The starting design is an antibody Fv whose heavy and light loops sit mostly against strands of a DUF4178 domain-containing protein from Alteromonadales. All structures and outcomes here are computational predictions, not assay measurements.

Target: MEELEINGVVPELSGRELKQLIVQEFWYEGVCEEEANVVYLNVGNTWYRLYFDCGIVFWRHDITDFENEHIIKFDETSYKFRDLGNELNIAGSQIISCETEAIENGSKVTFSLNGRSGIVFKCIGDDTSWET

Starting design: VH: QVQLQQSDAELVKPGASVKISCKASGYKFKKNEMHWVKQKPEQGLEWIGYIDLVLGLTKYNEKFKGKATLTADKSSSTAYMQLNSLTSEDSAVYFCKMYPLNYWGQGTTLTVSS VL: DIVMTQSQKFMSTSLGNRVSVTCKASQNIGNQLAWFQQKPGQSPKTLIYSAKYRQSGVPDRFTGSGSGTDFTLTINNVQSEDLAEYFCQQSYDYPYTFGGGTKLEIK

A model of the two together, with the target as the first chain:
């Protein structure tokens, strides 16, 4: 089993409402190279960033207002934002658990949601993705 | 290979402002953080804050809020730290540091004249 | 703020010996600790990240150990070029604080 490396304070999410879930995609020369470059979550009116880099799972809470146009107006040719909470009809769900695990050549973070499909974010090598 | 090149040493008067640069080369930015560190000989190392080079998101050590302002120019791969209302307590060597890649700049010496 | 304590400000040793530099965190920080080496007039150099992993290009005589609150940097077979100041830093929570440093000298 590979060793799990985490940077930042892992938030206490169990039992709380997932109000919004947005992913930032990374695009290079017209190709989406990372489907889950950065994950943004709103839980309890607090925004968190979750991302994978250099074999490390990062948790950050450095966003005060994600809906601020300055953040969203970033360069659209390389970075695209998707409201997965709305697209997958999981916004508003209660989080049962959020588990981080080492996997072969990477890491994954699994959100289990009450009464709905959960979502898994993973990084294998340099590739990031999500699945339901 | 990643290299961080900081701007030259500064000698300034109290009350002035200074802007220190840190240019990264040898790496394509995706989601790296540029951290800034203050070092005084007798007080050791202090973390000032970081800037996310993609979105410009910042996090500051509360001690440095109002003193330091972090910005970045993504097109030139350069991070900046502005220090305002300088006093002799701001005389130090300032380093930029890329995270998680763990590369350090060479340091910029700031001397605030008495 | 998380306080990082390096209780020994100075340490003396002889060439070829083993020396251990300690760092204590005021709360559990998991493995989110790095060790740096700084020689006079130079920028710090990263030796160890995530408590135990050597940065590329660092000799294997440098090893990191510990987790939670107690961490150790061990230098085996001390060489003359190892004479420096050593700092720990936590990256668990803001602000990312440093230890006070430990200067290594040869008797």

Binder residues are marked heavy or light and numbered sequentially along each chain. Heavy K30 and K31 form salt bridges with target E34, heavy V54 and L55 lie against target Y79 and Y40, and heavy Y99 and P100 cover target F58. The light loops meet the target between E3 and V9. Each round alters the baseline, the best design so far, and replacements carry forward only when they outrank it.

## Round 1

Problem: What do heavy E33R, heavy Y50W and light Y92K do together?

Solution: They rank worse. Originally, heavy E33 bonds with target Y51 and R60, heavy Y50 hydrogen-bonds to target D62, and light Y92 touches target V9. The variant cannot be placed reliably, so repulsion between the new arginine and target R60 is only a possibility.

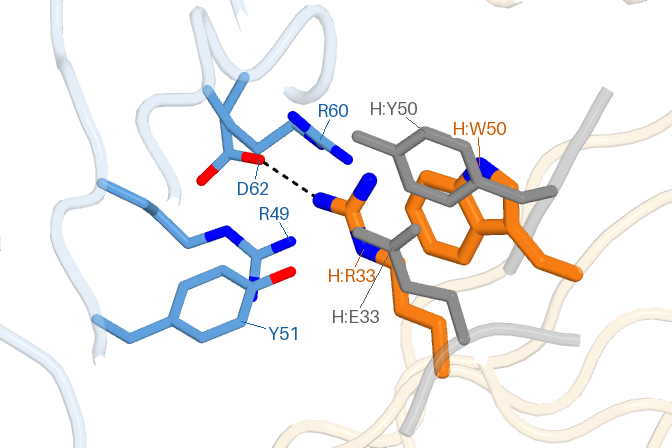
Heavy E33R and Y50W near target R49, Y51, R60 and D62, with old side chains gray, new ones orange and the target blue. Only one of the repeated predictions is pictured each time, with dashes for its possible hydrogen bonds; the text goes by what most predictions agree on, which may be fewer bonds.

## Round 2

Problem: Does light S91T, in CDR-L3, matter?

Solution: The ranking is about level. Both side chains hydrogen-bond to target N7, and threonine's extra methyl seems to add little.

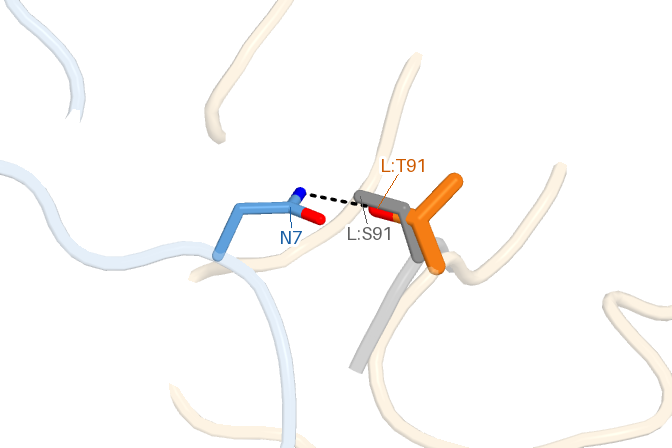
Light S91T beside target N7.

## Round 3

Problem: How do heavy N32L, heavy L57F and light Y96F fare?

Solution: They are predicted to improve binding and are kept. Heavy F57 retains target R49 and I63 while exchanging I71 for F66. Light F96 rests against target R60, which tyrosine only grazes, and heavy 32 gives up a faint touch on target D53. Better aromatic packing may help, but no replacement is isolated.

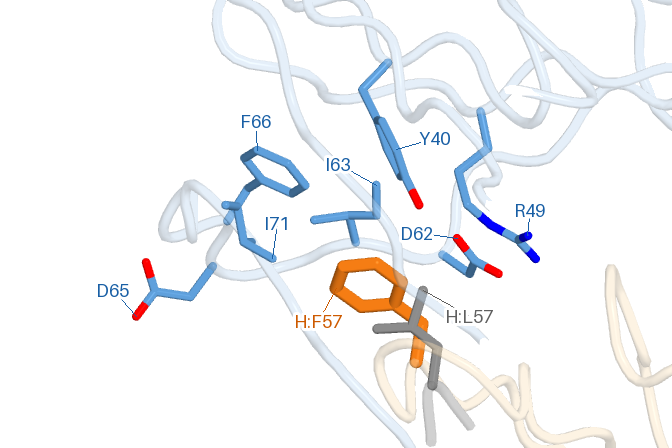
Heavy L57F among target R49, I63, F66 and I71.

## Round 4

Problem: What follows from heavy L101F, in CDR-H3?

Solution: Predicted binding hardly changes. Leucine brushes target C54, whereas phenylalanine lies against both C54 and I56. Heavy F57 loses target F66, perhaps offsetting the gain.

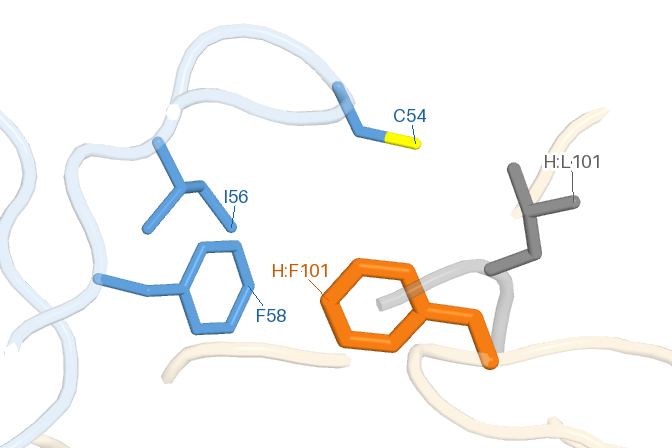
Heavy L101F near target C54, I56 and F58.

## Round 5

Problem: How does light Y53E, in CDR-L2, compare with the baseline?

Solution: It ranks about the same. Glutamate still touches target E5, but loses tyrosine's hydrogen bond to target E3 and brings negative charge near both. The contacts do not clearly explain this tolerance.

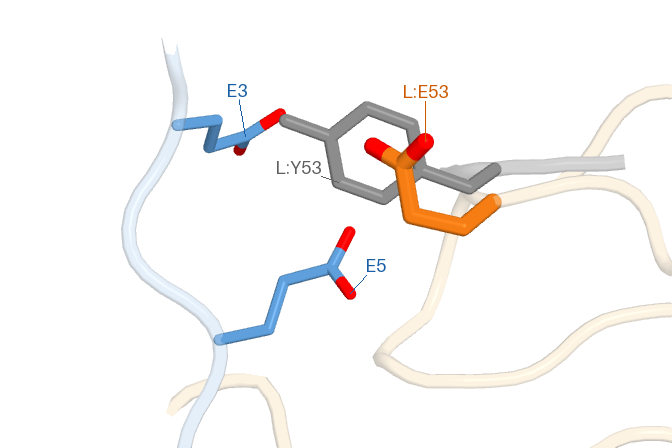
Light Y53E beside target E3 and E5.

## Round 6

Problem: What happens when light S50R joins light F96I?

Solution: The pair underperforms in silico. Where serine skims target E5, arginine forms a salt bridge and also reaches target I56 and the C54 backbone. Light I96, however, lets go of target R60, and some heavy-chain packing disappears. These losses may outweigh the new bonds.

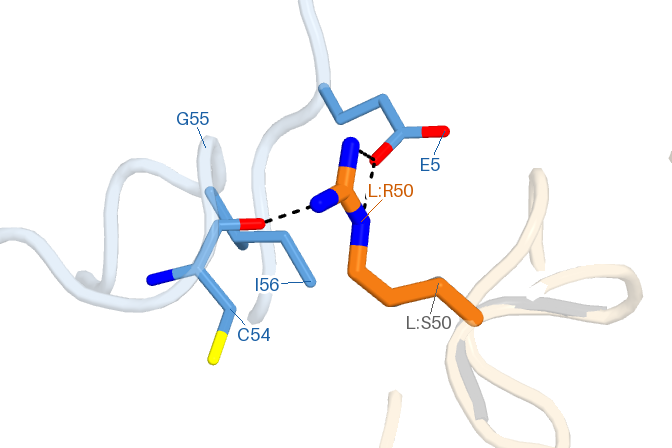
Light S50R near target E5, C54 and I56, with the old binder laid onto the new pose.

## Round 7

Problem: What does light Q32N, a shorter amide in CDR-L1, do?

Solution: It ranks better and becomes the baseline. Asparagine gives up packing against target I6, keeps the bond to the target G8 backbone, and adds a hydrogen bond to target N7. The shorter reach probably suits this stretch.

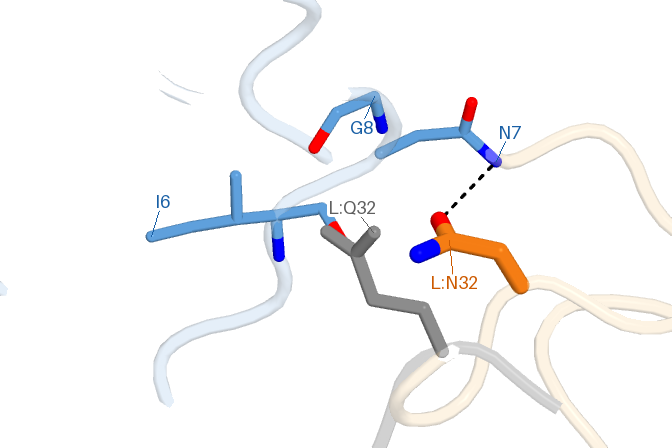
Light Q32N beside target I6, N7 and G8.

## Round 8

Problem: Where do heavy L55V and P100D, in CDR-H2 and CDR-H3, rank?

Solution: They roughly tie with the baseline. Valine keeps target F66 and F81 but loses Y40. Aspartate replaces proline's packing against target D53 with a nearby like charge. New contacts, including heavy L32 against target Y79, may compensate.

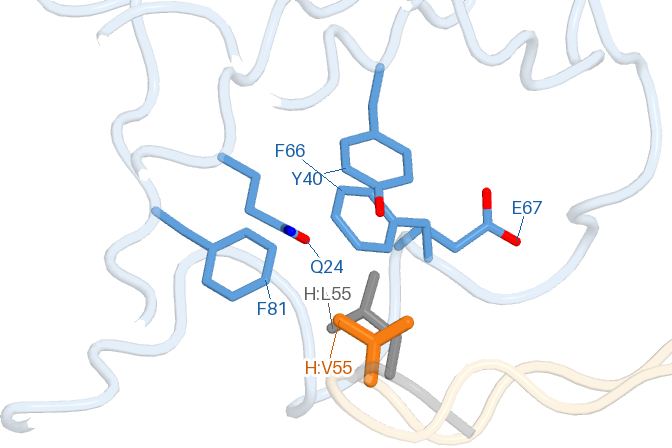
Heavy L55V near target Y40, F66 and F81.

## Round 9

Problem: Does light S50L, in CDR-L2, shift the prediction?

Solution: It performs comparably in silico. Leucine settles against target E5 and I56, which serine scarcely reaches, but light Y49 loses I56. One contact may simply substitute for another.

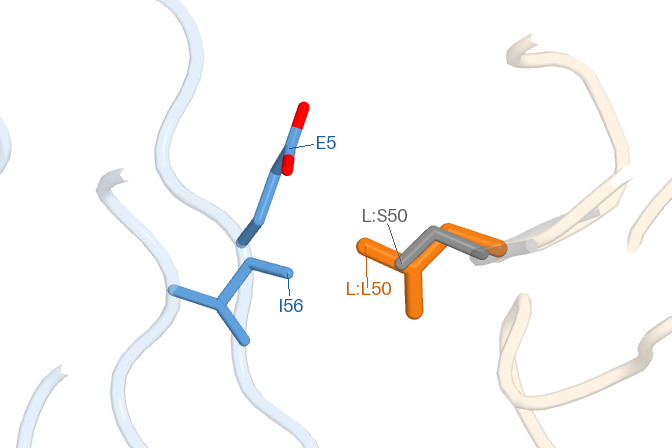
Light S50L beside target E5 and I56.

## Round 10

Problem: What is the effect of heavy V54K, in CDR-H2?

Solution: It is predicted to impair binding. Lysine touches target Y79 as valine does, but heavy L55 loses target F81. A long, charged side chain is probably costly to accommodate among these aromatic rings.

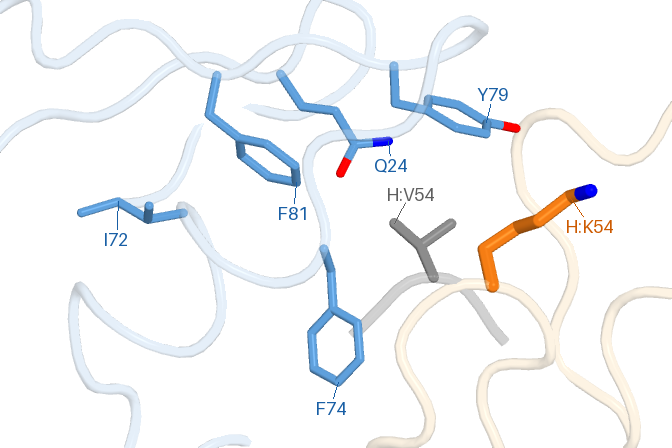
Heavy V54K among target I72, F74, Y79 and F81.

## Round 11

Problem: How does heavy Y99F, removing a hydroxyl from CDR-H3, fare?

Solution: It outperforms the baseline in silico and is kept. The ring stays against target F58 but loses its hydrogen bond to target R60, which now bonds with light Y94 and the light S91 backbone. Removing the hydroxyl may free that arginine for better-placed partners.

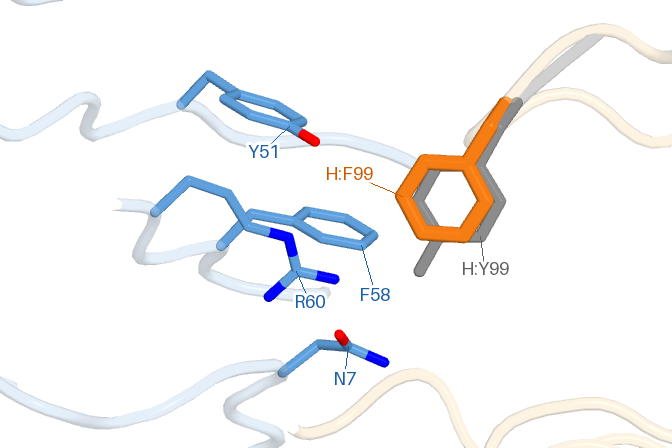
Heavy Y99F near target N7, Y51, F58 and R60.

## Round 12

Problem: What comes of light D93N, in CDR-L3?

Solution: The rank barely moves. Acid and amide both lie against target V9, suggesting that charge matters little here.

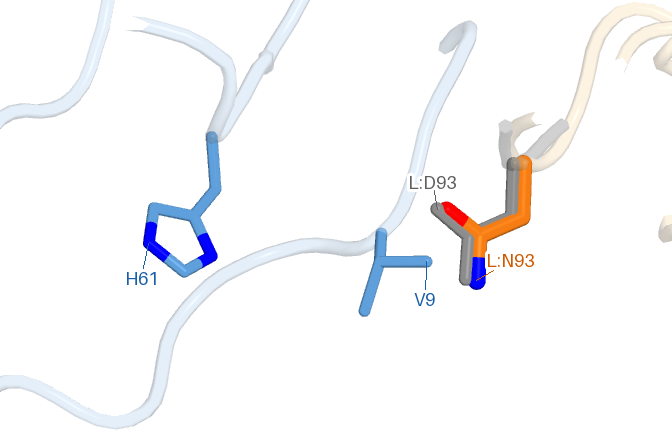
Light D93N near target V9 and H61.

## Round 13

Problem: How do heavy F29I and L55T, in CDR-H1 and CDR-H2, perform?

Solution: Together they rank better, and both carry forward. Heavy 29 keeps its backbone hydrogen bond to target Y79, while threonine retains target F81 but sheds Y40 and F66. Heavy L32 gains target F74 and Y79, and heavy K31 hydrogen-bonds to target N37. CDR-H1 may be seated better, through either replacement or both.

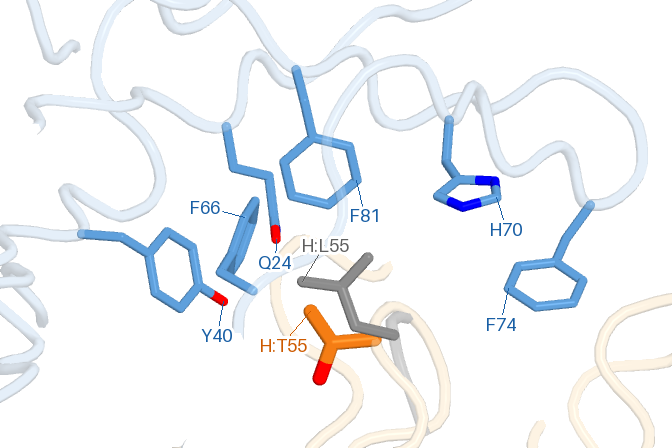
Heavy L55T near target Y40, F66 and F81.

## Round 14

Problem: What results from light N32Y with light Y94K?

Solution: The design ranks far worse. At light 32, tyrosine bonds to the backbone of target I6 and N7 instead of I6 and G8. Lysine abandons light Y94's hold on target R60 and D62, and light K52 loses its salt bridge to target E3. Added bulk or the lost ring could be unsettling the light chain.

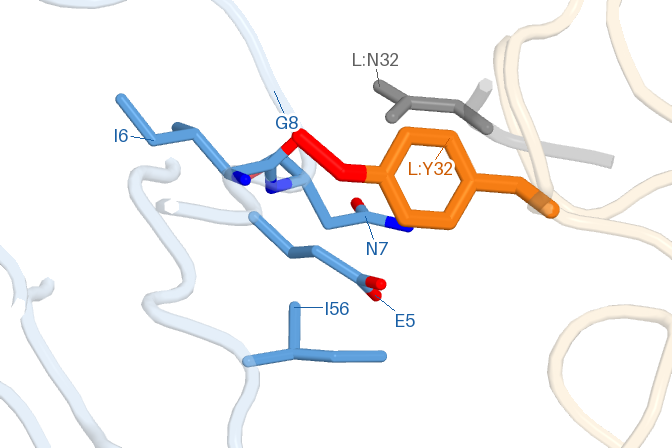
Light N32Y beside target I6, N7 and G8.

## Round 15

Problem: How do heavy K28D and P100I, in CDR-H1 and CDR-H3, compare?

Solution: They are predicted to impair binding. Aspartate forfeits lysine's packing against target F26 and Y28 and its salt bridge with target E33. Isoleucine only grazes target F58, whereas proline fits against Y51, D53 and F58. Either loss could be responsible.

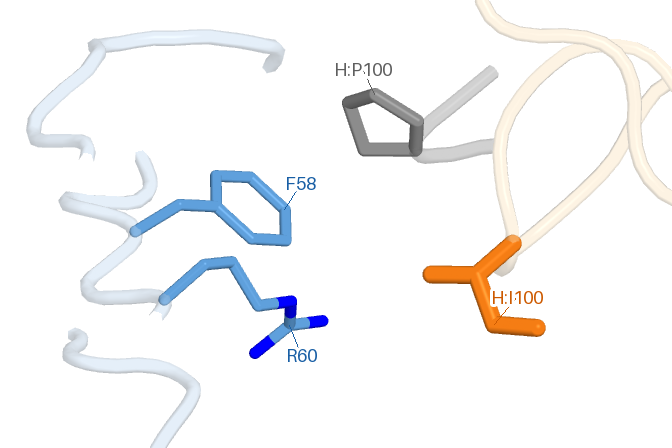
Heavy P100I near target F58 and R60, with the old binder laid onto the new pose.

## Round 16

Problem: What do heavy K28T, heavy L32A and light S91T do together?

Solution: They underperform in silico. Heavy T28 loses target F26, Y28 and E33, and heavy A32 loses target F74 and Y79. Light T91 preserves the bonds to target N7 and R60 and is neutral alone in round 2, so the heavy replacements are the likelier cause.

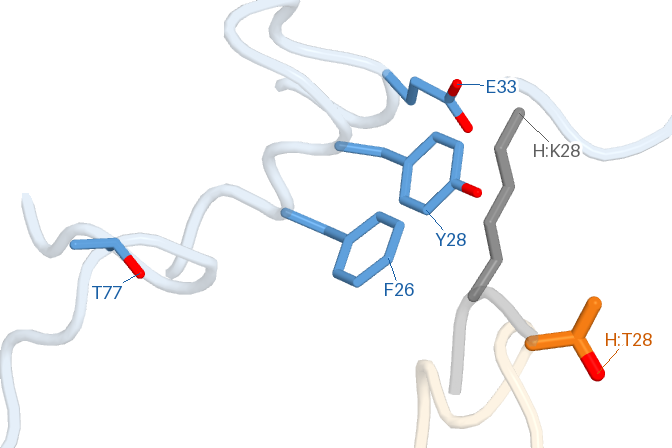
Heavy K28T near target F26, Y28 and E33.

## Round 17

Problem: Where does heavy D52N with light S91H rank?

Solution: It ranks worse. Heavy 52 remains marginal, brushing target R49 but no longer Y40, and histidine keeps serine's bonds to target N7 and R60. Light N32 loses its bond to the target I6 backbone, possibly through crowding, but the contacts leave the cause unclear.

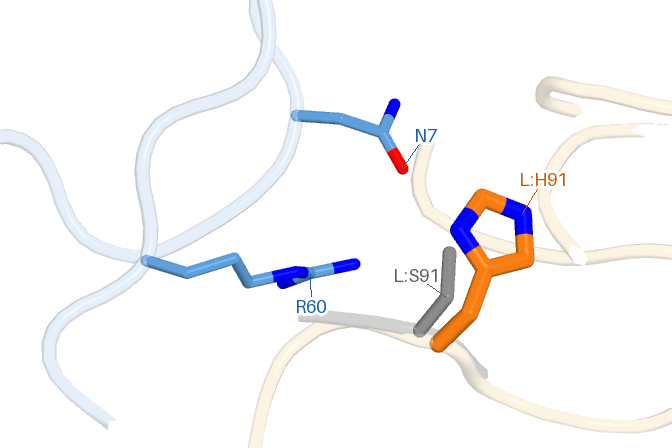
Light S91H beside target N7 and R60.

## What this target wants

The best design comes from round 13 and ranks far better than the start, with a confidently predicted interface. It carries heavy F29I, N32L, L55T, L57F and Y99F, plus light Q32N and Y96F.

Final design: VH: QVQLQQSDAELVKPGASVKISCKASGYKIKKLEMHWVKQKPEQGLEWIGYIDLVTGFTKYNEKFKGKATLTADKSSSTAYMQLNSLTSEDSAVYFCKMFPLNYWGQGTTLTVSS VL: DIVMTQSQKFMSTSLGNRVSVTCKASQNIGNNLAWFQQKPGQSPKTLIYSAKYRQSGVPDRFTGSGSGTDFTLTINNVQSEDLAEYFCQQSYDYPFTFGGGTKLEIK

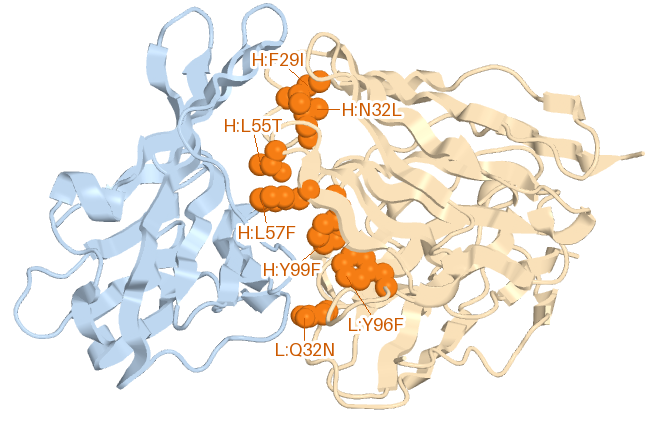
The final complex, with the target pale blue, the binder pale orange and side chains that differ from the start as orange spheres.

On the heavy chain, the predictions favor lysines at 28 and 30, whose stems lie on target F26 while their charges pair with target E33 and E34. They favor nonpolar side chains at heavy 32 and 54 around target Y79, and a ring at heavy 57 against target I63 and F66. Phenylalanine is preferred to tyrosine at heavy 99, covering target F58 alongside heavy P100.

On the light chain, they favor a short amide at 32 and a small hydroxyl side chain at 91 around target N7, with aromatic rings at light 94 and 96 against target R60. Light 53, light 93 and heavy 101 tolerate the replacements tried.

The predictions argue against lysine at heavy 54. Less certainly, because the replacements come in groups, they discourage reversing the charge at heavy 33, giving up heavy K28, adding bulk at light 32 or 91, and removing the rings at light 94 or 96. An added contact is not enough on its own, since the better-ranked designs depend on how the neighboring residues settle too.